# Editing a nanobody against a KH domain-containing protein

The target is a KH domain-containing protein from a Granulicella species.

Target sequence: MEHSKDIADAITTLIKLMVDHPEGVRVECVPITDGSSLRISVDAADIGKVIGKQGRTARSLRILVTAMGMASKQRISLDIQE

Starting nanobody, numbered sequentially along the chain: QVQLQESGGGVVGPGGSLRLACAFSGRGYKFRIIAWFRQTPGEERDFVAAILMSGDASSYGDFVEGRFTITRDNAKNTVNLQMNFLKPEDTADYYCAAPPKYGDSGIDGYWGQGTQVTVSS

Here is the predicted structure of the unmutated complex.
Amino acid sequence: MEHSKDIADAITTLIKLMVDHPEGVRVECVPITDGSSLRISVDAADIGKVIGKQGRTARSLRILVTAMGMASKQRISLDIQE
Amino acid sequence: QVQLQESGGGVVGPGGSLRLACAFSGRGYKFRIIAWFRQTPGEERDFVAAILMSGDASSYGDFVEGRFTITRDNAKNTVNLQMNFLKPEDTADYYCAAPPKYGDSGIDGYWGQGTQVTVSS
């Protein structure tokens, strides 16, 4: 549980670095079986920066979140919402 | 005061290697994550790699394809990016960055000045 919040803070911060409207970045941590789901939304003008060309940036963010979860022995997923 | 300074850029031929370093400092600031980004003129900033400072977790952009490795040396306060099998498409300015302080919602984050990597075709 506490590692989920630390991971959420870390990924929120990284996304704020990536976007033009960091004040529009929102993260909701939702419990799931054996872990958490991080639901992230950004300003509509920034969705392209978070998704990236052919979704490659979103995939990289998911990989990072999954790796952080594995380091804390938790299942953590990233769900980017519009 | 948070400071980030990149070094190690240069000119290299295709297939070559470079090792970038990000020297970080900031008394009173807990570094949670340090990331590398790159940018070419006229393009969006690309995510290259990130490392979690309180563990060994790291991640890479899709274009990296196993060619780059991000590591940290907490004794030296550096985060390093080993870049192998470089391609002309890797030509860019490379920046390291750290998130803003908790509660500093108006700041875009802390960025270094950048280091140029040029892969000659």

Every structure and binding outcome here comes from computation, not from measurement.

1. The first candidate is G55→S, at a CDR2 glycine that makes no lasting contact with the target. The predicted effect is neutral. Serine finds no partner either, and the starting design remains the parent sequence, the design to which each new edit is applied.

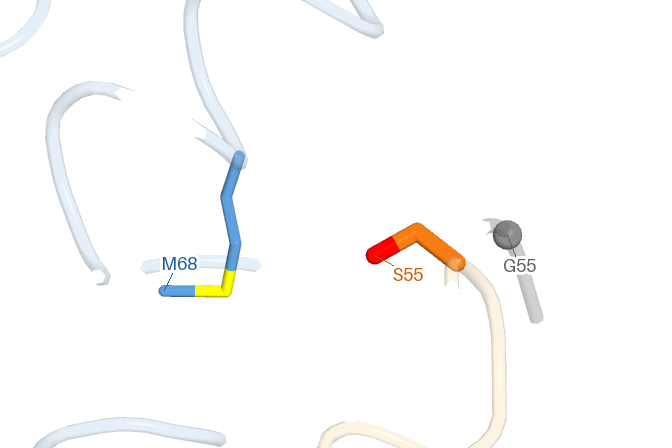
G55→S near target M68, with the old side chain in gray, the new one in orange and the target's residues in blue. Throughout, dashed lines are the polar contacts of just the one model drawn; some don't hold up in repeat predictions, and the text doesn't count them.

2. G109→L places a branched hydrocarbon side chain in CDR3, where glycine only grazes target L17. The edit is predicted to impair binding and is dropped. The complex cannot be modelled with confidence, so there are no new contacts to explain why.

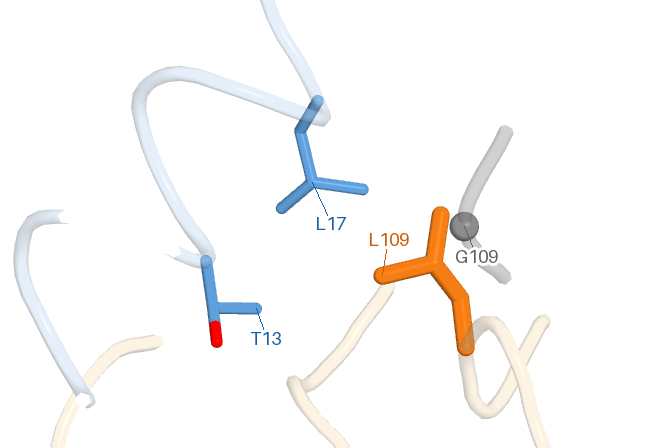
G109→L with target T13 and L17.

3. S59→D/S105→T changes two loops. In CDR2, S59 hydrogen bonds to the backbone of target S60 and rests against target L64, while S105 in CDR3 has no regular partner. The predicted effect is negative, and the binder's placement becomes uncertain. Burying aspartate's charge beside a leucine could be costly, but neither edit is tested alone. Both are discarded.

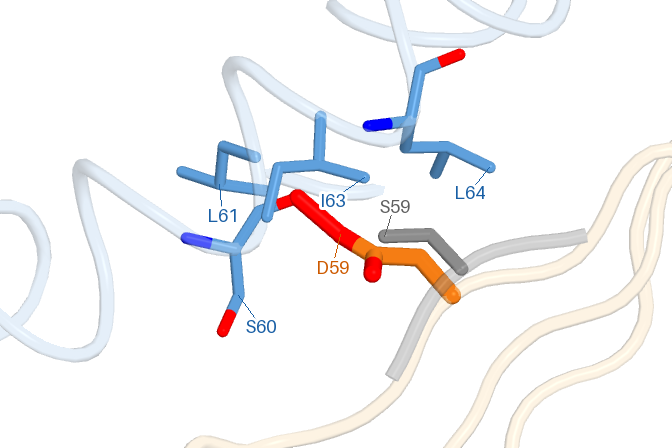
S59→D with target S60, L61, I63 and L64.

4. S59→L/G109→I revisits the serine that bonds to target S60 and the glycine beside target L17. Predicted binding is about the same, so the parent sequence stays. L59 lies against target T57, S60 and L61, and I109 against target T13 and L17. Binder F47 and Y102 also gain contacts, but F37 leaves target M18, D62 leaves target R56, and R45 loses its hydrogen bond to the target's L17 backbone. The gains and losses may cancel.

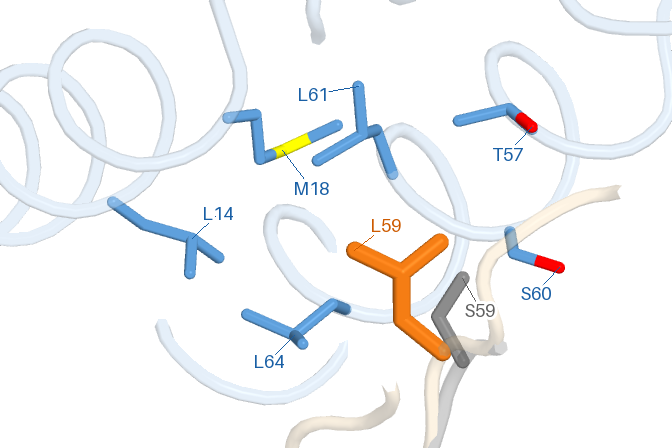
S59→L with target T57, S60, L61 and L64, the old binder overlaid on the new pose.

5. A50→F puts an aromatic ring on a CDR2 position that lightly brushes target L64. This candidate is predicted to impair binding and is set aside. No reliable binding arrangement emerges, possibly because a space that suits a methyl group is too tight for phenylalanine.

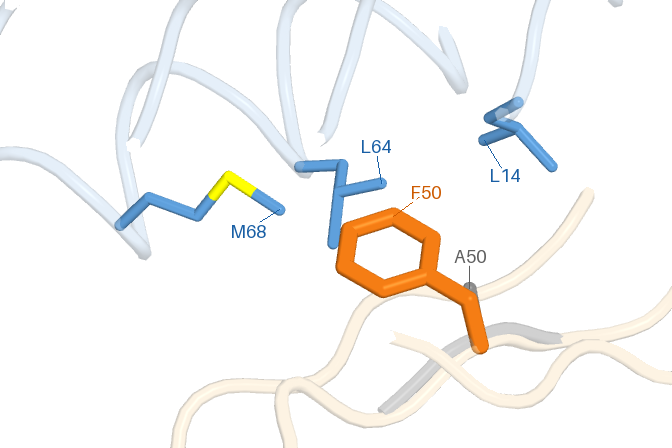
A50→F with target L14, L64 and M68, the variant overlaid on the earlier design's pose.

6. Next comes A57→D, at a CDR2 alanine in marginal contact with target A67. The predicted effect is negative, and the alanine stays. Without a trustworthy model of the complex the cause is a guess, but this nonpolar stretch of target helix probably offers a carboxylate little in return for the water it would shed.

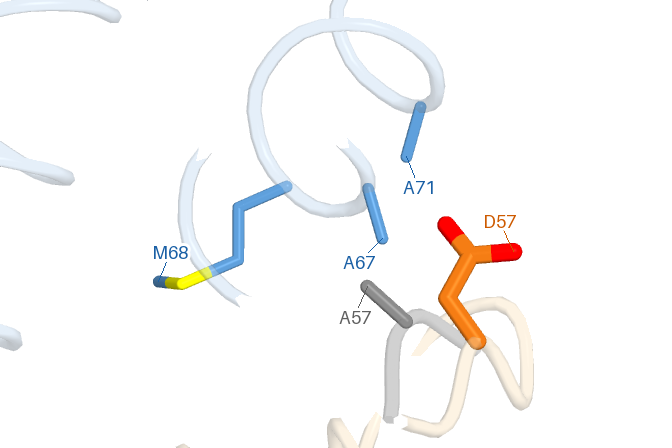
A57→D with target A67, M68 and A71.

7. L52→W enlarges a CDR2 side chain that sits against target M68. It is predicted to improve binding, and this candidate becomes the parent sequence. Tryptophan keeps the M68 contact and also reaches target A71, a turn farther along the helix. Its broad ring likely covers nonpolar surface that leucine leaves exposed.

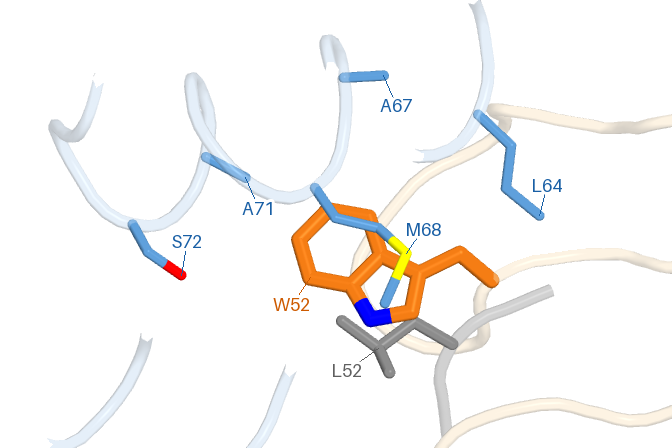
L52→W with target L64, A67, M68, A71 and S72.

8. In CDR3, Y102→D replaces a tyrosine that leans on target D9. Predicted binding hardly moves, and the edit is not kept. The new aspartate brings a negative charge close to that of D9, which would ordinarily be unfavorable. Perhaps the spot is exposed enough for water to screen the repulsion.

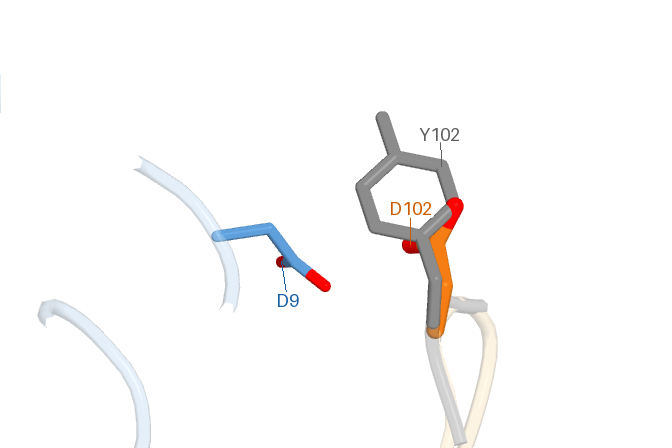
Y102→D with target D9.

9. A57→I acts on an alanine that now touches target L64. The predicted effect is neutral, leaving the parent sequence as it is. Isoleucine contacts both L64 and A67 on the target, and binder R32 picks up a salt bridge to target D9. Set beside the aspartate result, this suggests that position 57 tolerates nonpolar bulk better than negative charge, without profiting from it.

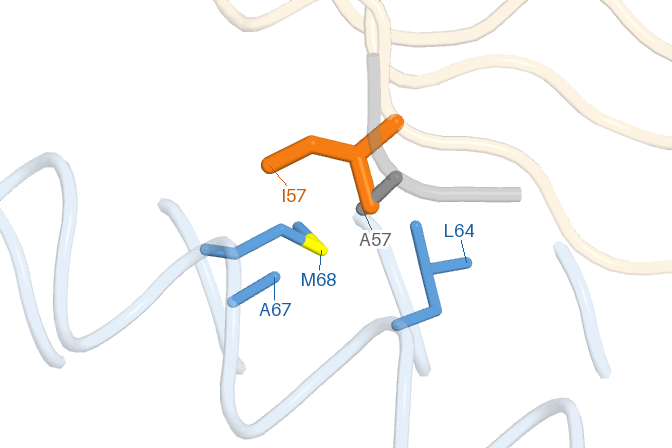
A57→I with target L64, A67 and M68.

10. D108→S removes a CDR3 charge that only skims target L17. No real change in binding is predicted, and D108 is retained. Serine makes no consistent contact, so the aspartate's faint touch probably contributes little.

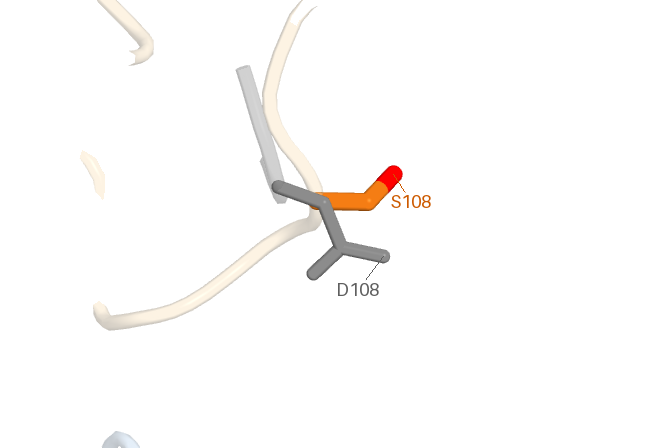
D108→S, with no target residue close enough to be drawn.

11. With S58→F, a CDR2 serine at the fringe of target S60 and L64 becomes aromatic. Once more the predicted effect is neutral, and the edit is left behind. The ring merely brushes target I63 and L64, apparently burying too little surface to matter.

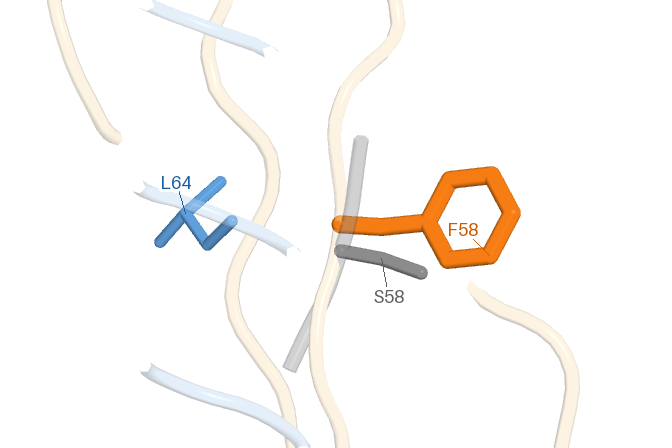
S58→F with target L64.

12. Y102→N swaps the tyrosine against target D9 for a small, uncharged amide. This candidate is predicted to bind about as well as the parent sequence and does not replace it. Asparagine loses the D9 contact. Since tyrosine, aspartate and asparagine fare alike, the interface seems to depend little on position 102.

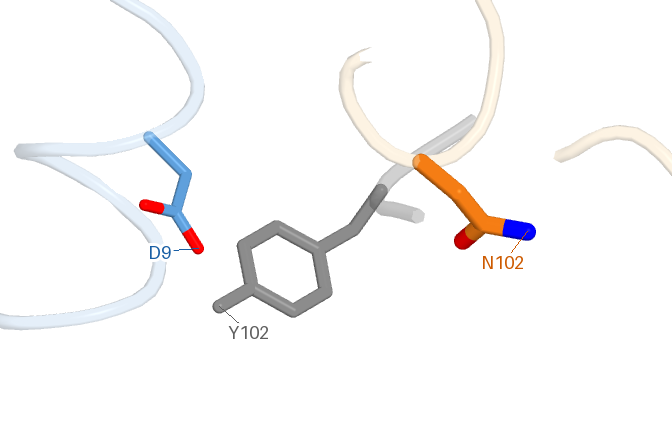
Y102→N with target D9.

13. P99→I changes a CDR3 proline that rests on target T13. The predicted effect is positive, and I99 is carried forward. Isoleucine nestles against target A10, T13, L14 and L17, although binder P100 gives up its own T13 contact. These target residues line one face of a helix, and a branched hydrocarbon likely fills the space along it better than proline's compact ring.

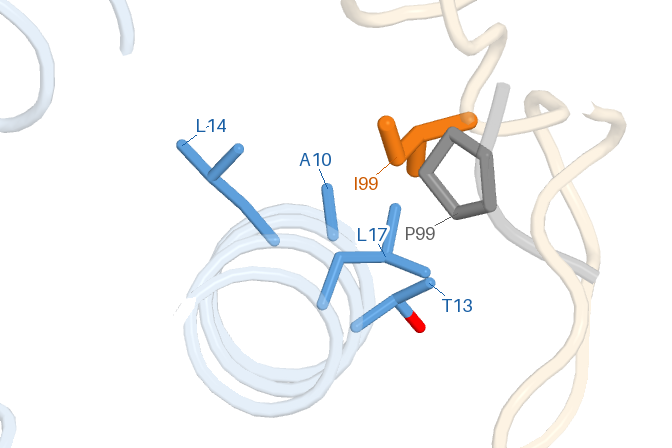
P99→I with target A10, T13, L14 and L17.

14. A97→G takes the methyl group off a residue at the base of CDR3 that just reaches target L17. Binding is predicted to be impaired, so the alanine is kept. Glycine has no stable contact with the target. So faint a lost contact hardly explains the result, and the added flexibility may also loosen the loop that presents I99.

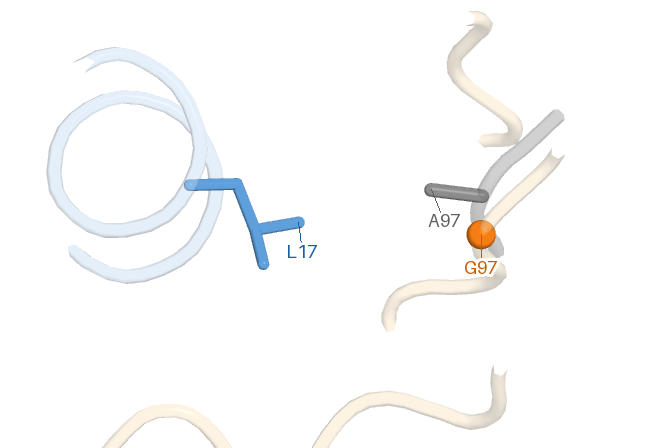
A97→G with target L17.

15. R32→I/S54→R removes an arginine from CDR1 and adds one to CDR2. Binder R32 touches target D6 and A10, forming a salt bridge and a backbone hydrogen bond with D6, while S54 has no settled partner. The pair is predicted to improve binding greatly and joins the parent sequence. I32 still lies against target D6 and A10, without the polar bonds, and R54 forms a salt bridge with target E2. Elsewhere, binder I33 meets target M68, R45 hydrogen bonds to the target's L17 backbone, and S59 hydrogen bonds to target S60. A new charge pair and a closer overall fit are plausible reasons, but the credit cannot be divided between the edits.

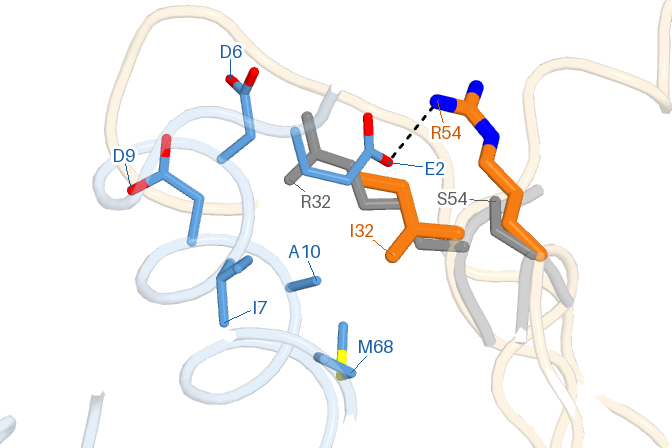
R32→I/S54→R with target E2, D6, D9, A10 and M68.

16. D104→R reverses the charge of a CDR3 residue that has no persistent contact with the target. The predicted effect is negative, and the edit is not adopted. Arginine finds no partner, while binder E44, A57 and D62 lose their respective contacts with target D20, L64 and G52. Those distant losses suggest a shift in the binder's seating, though the contacts do not show what causes it.

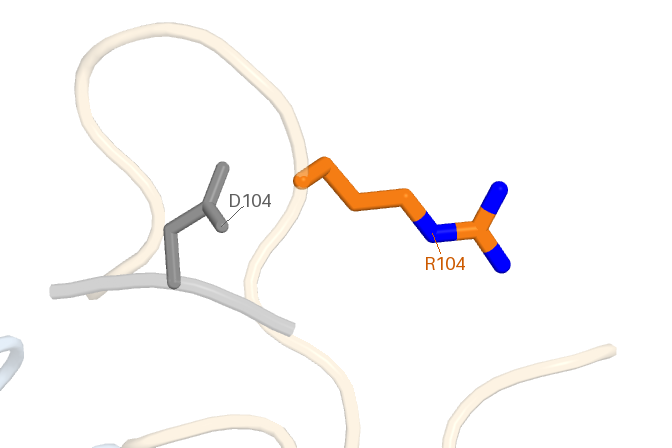
D104→R with the old binder overlaid on the new pose and no target residue close enough to be drawn.

17. G55→S returns on the current parent sequence, where the glycine still has no regular target contact. This time it is predicted to impair binding severely, and glycine stays. Serine grazes target A71, while binder I32 comes away from target D6, F47 from target T57, and A57 from target L64. The same edit is neutral in the starting design, so context matters: with W52 and R54 nearby, the loop may need a backbone shape that glycine adopts more easily.

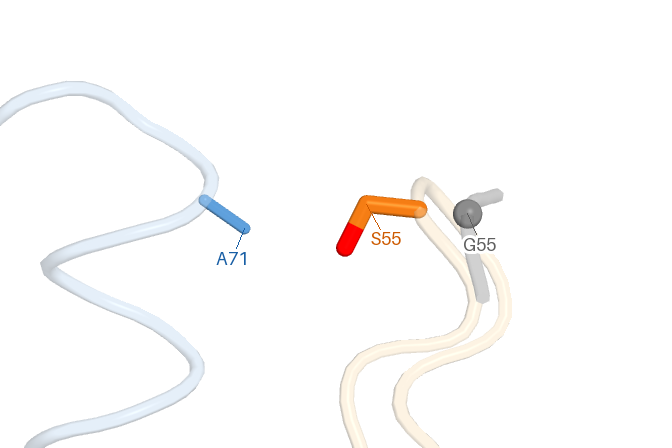
G55→S with target A71, the old binder overlaid on the new pose.

18. I33→A shortens a CDR1 side chain that contacts both A10 and M68 on the target. The predicted effect is strongly negative, and the edit is dropped. Alanine holds on to neither. Binder I32 trades target D6 for M68, F47 trades target T57 for L14, and I99 loses target L17. Isoleucine 33 probably acts as a wedge between two target helices, and the surrounding side chains seem unable to make up for its absence.

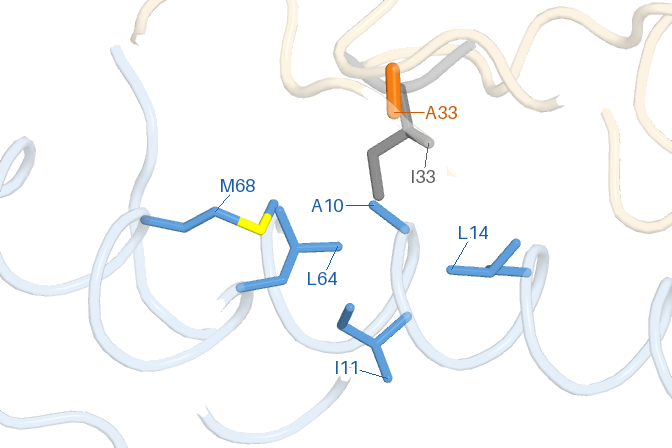
I33→A with target A10, I11, L14, L64 and M68.

The best design overall is candidate 15, which carries R32→I/L52→W/S54→R/P99→I. Its interface is modelled with confidence, and it is predicted to bind far better than the starting nanobody.

Final sequence: QVQLQESGGGVVGPGGSLRLACAFSGRGYKFIIIAWFRQTPGEERDFVAAIWMRGDASSYGDFVEGRFTITRDNAKNTVNLQMNFLKPEDTADYYCAAIPKYGDSGIDGYWGQGTQVTVSS

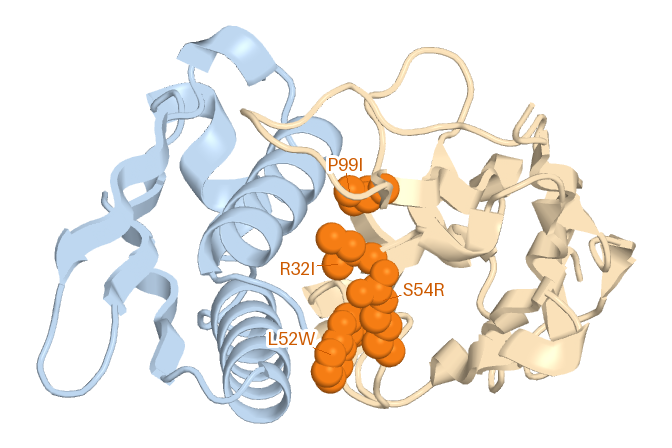
The whole final complex, with the target in pale blue, the binder in pale orange and the side chains that differ from the start as orange spheres.

For this target, the predictions favor a well-fitted hydrophobic center. Binder I99 follows the helix bearing target A10, T13, L14 and L17, W52 covers target M68 and A71, and I33 spans target A10 and M68. That argues for branched aliphatic side chains at 33 and 99 and a broad aromatic one at 52. Framework residues F37, F47 and W111 extend the nonpolar contact over target L17 and M18, though they are never edited.

Around that center, the modelled interface relies on polar partners. Binder R54 and K101 pair with the acidic target residues E2 and D6, and binder E65 pairs with target R56. Binder S59 and Y60 hydrogen bond to target S60, and binder R45 to the target's L17 backbone. The evidence for arginine at 54 and isoleucine at 32 supports them only as a pair.

The predictions also favor keeping alanine at binder positions 50 and 97, aspartate at 104, and glycine at 55 in the final loop. They argue against shrinking I33, putting a negative charge at 57, or introducing leucine alone at 109. The substitutions tried at 58, 102 and 108 make little predicted difference. Added hydrophobic bulk appears to pay only where it fills available space against the target's helices and leaves the rest of the interface largely in place.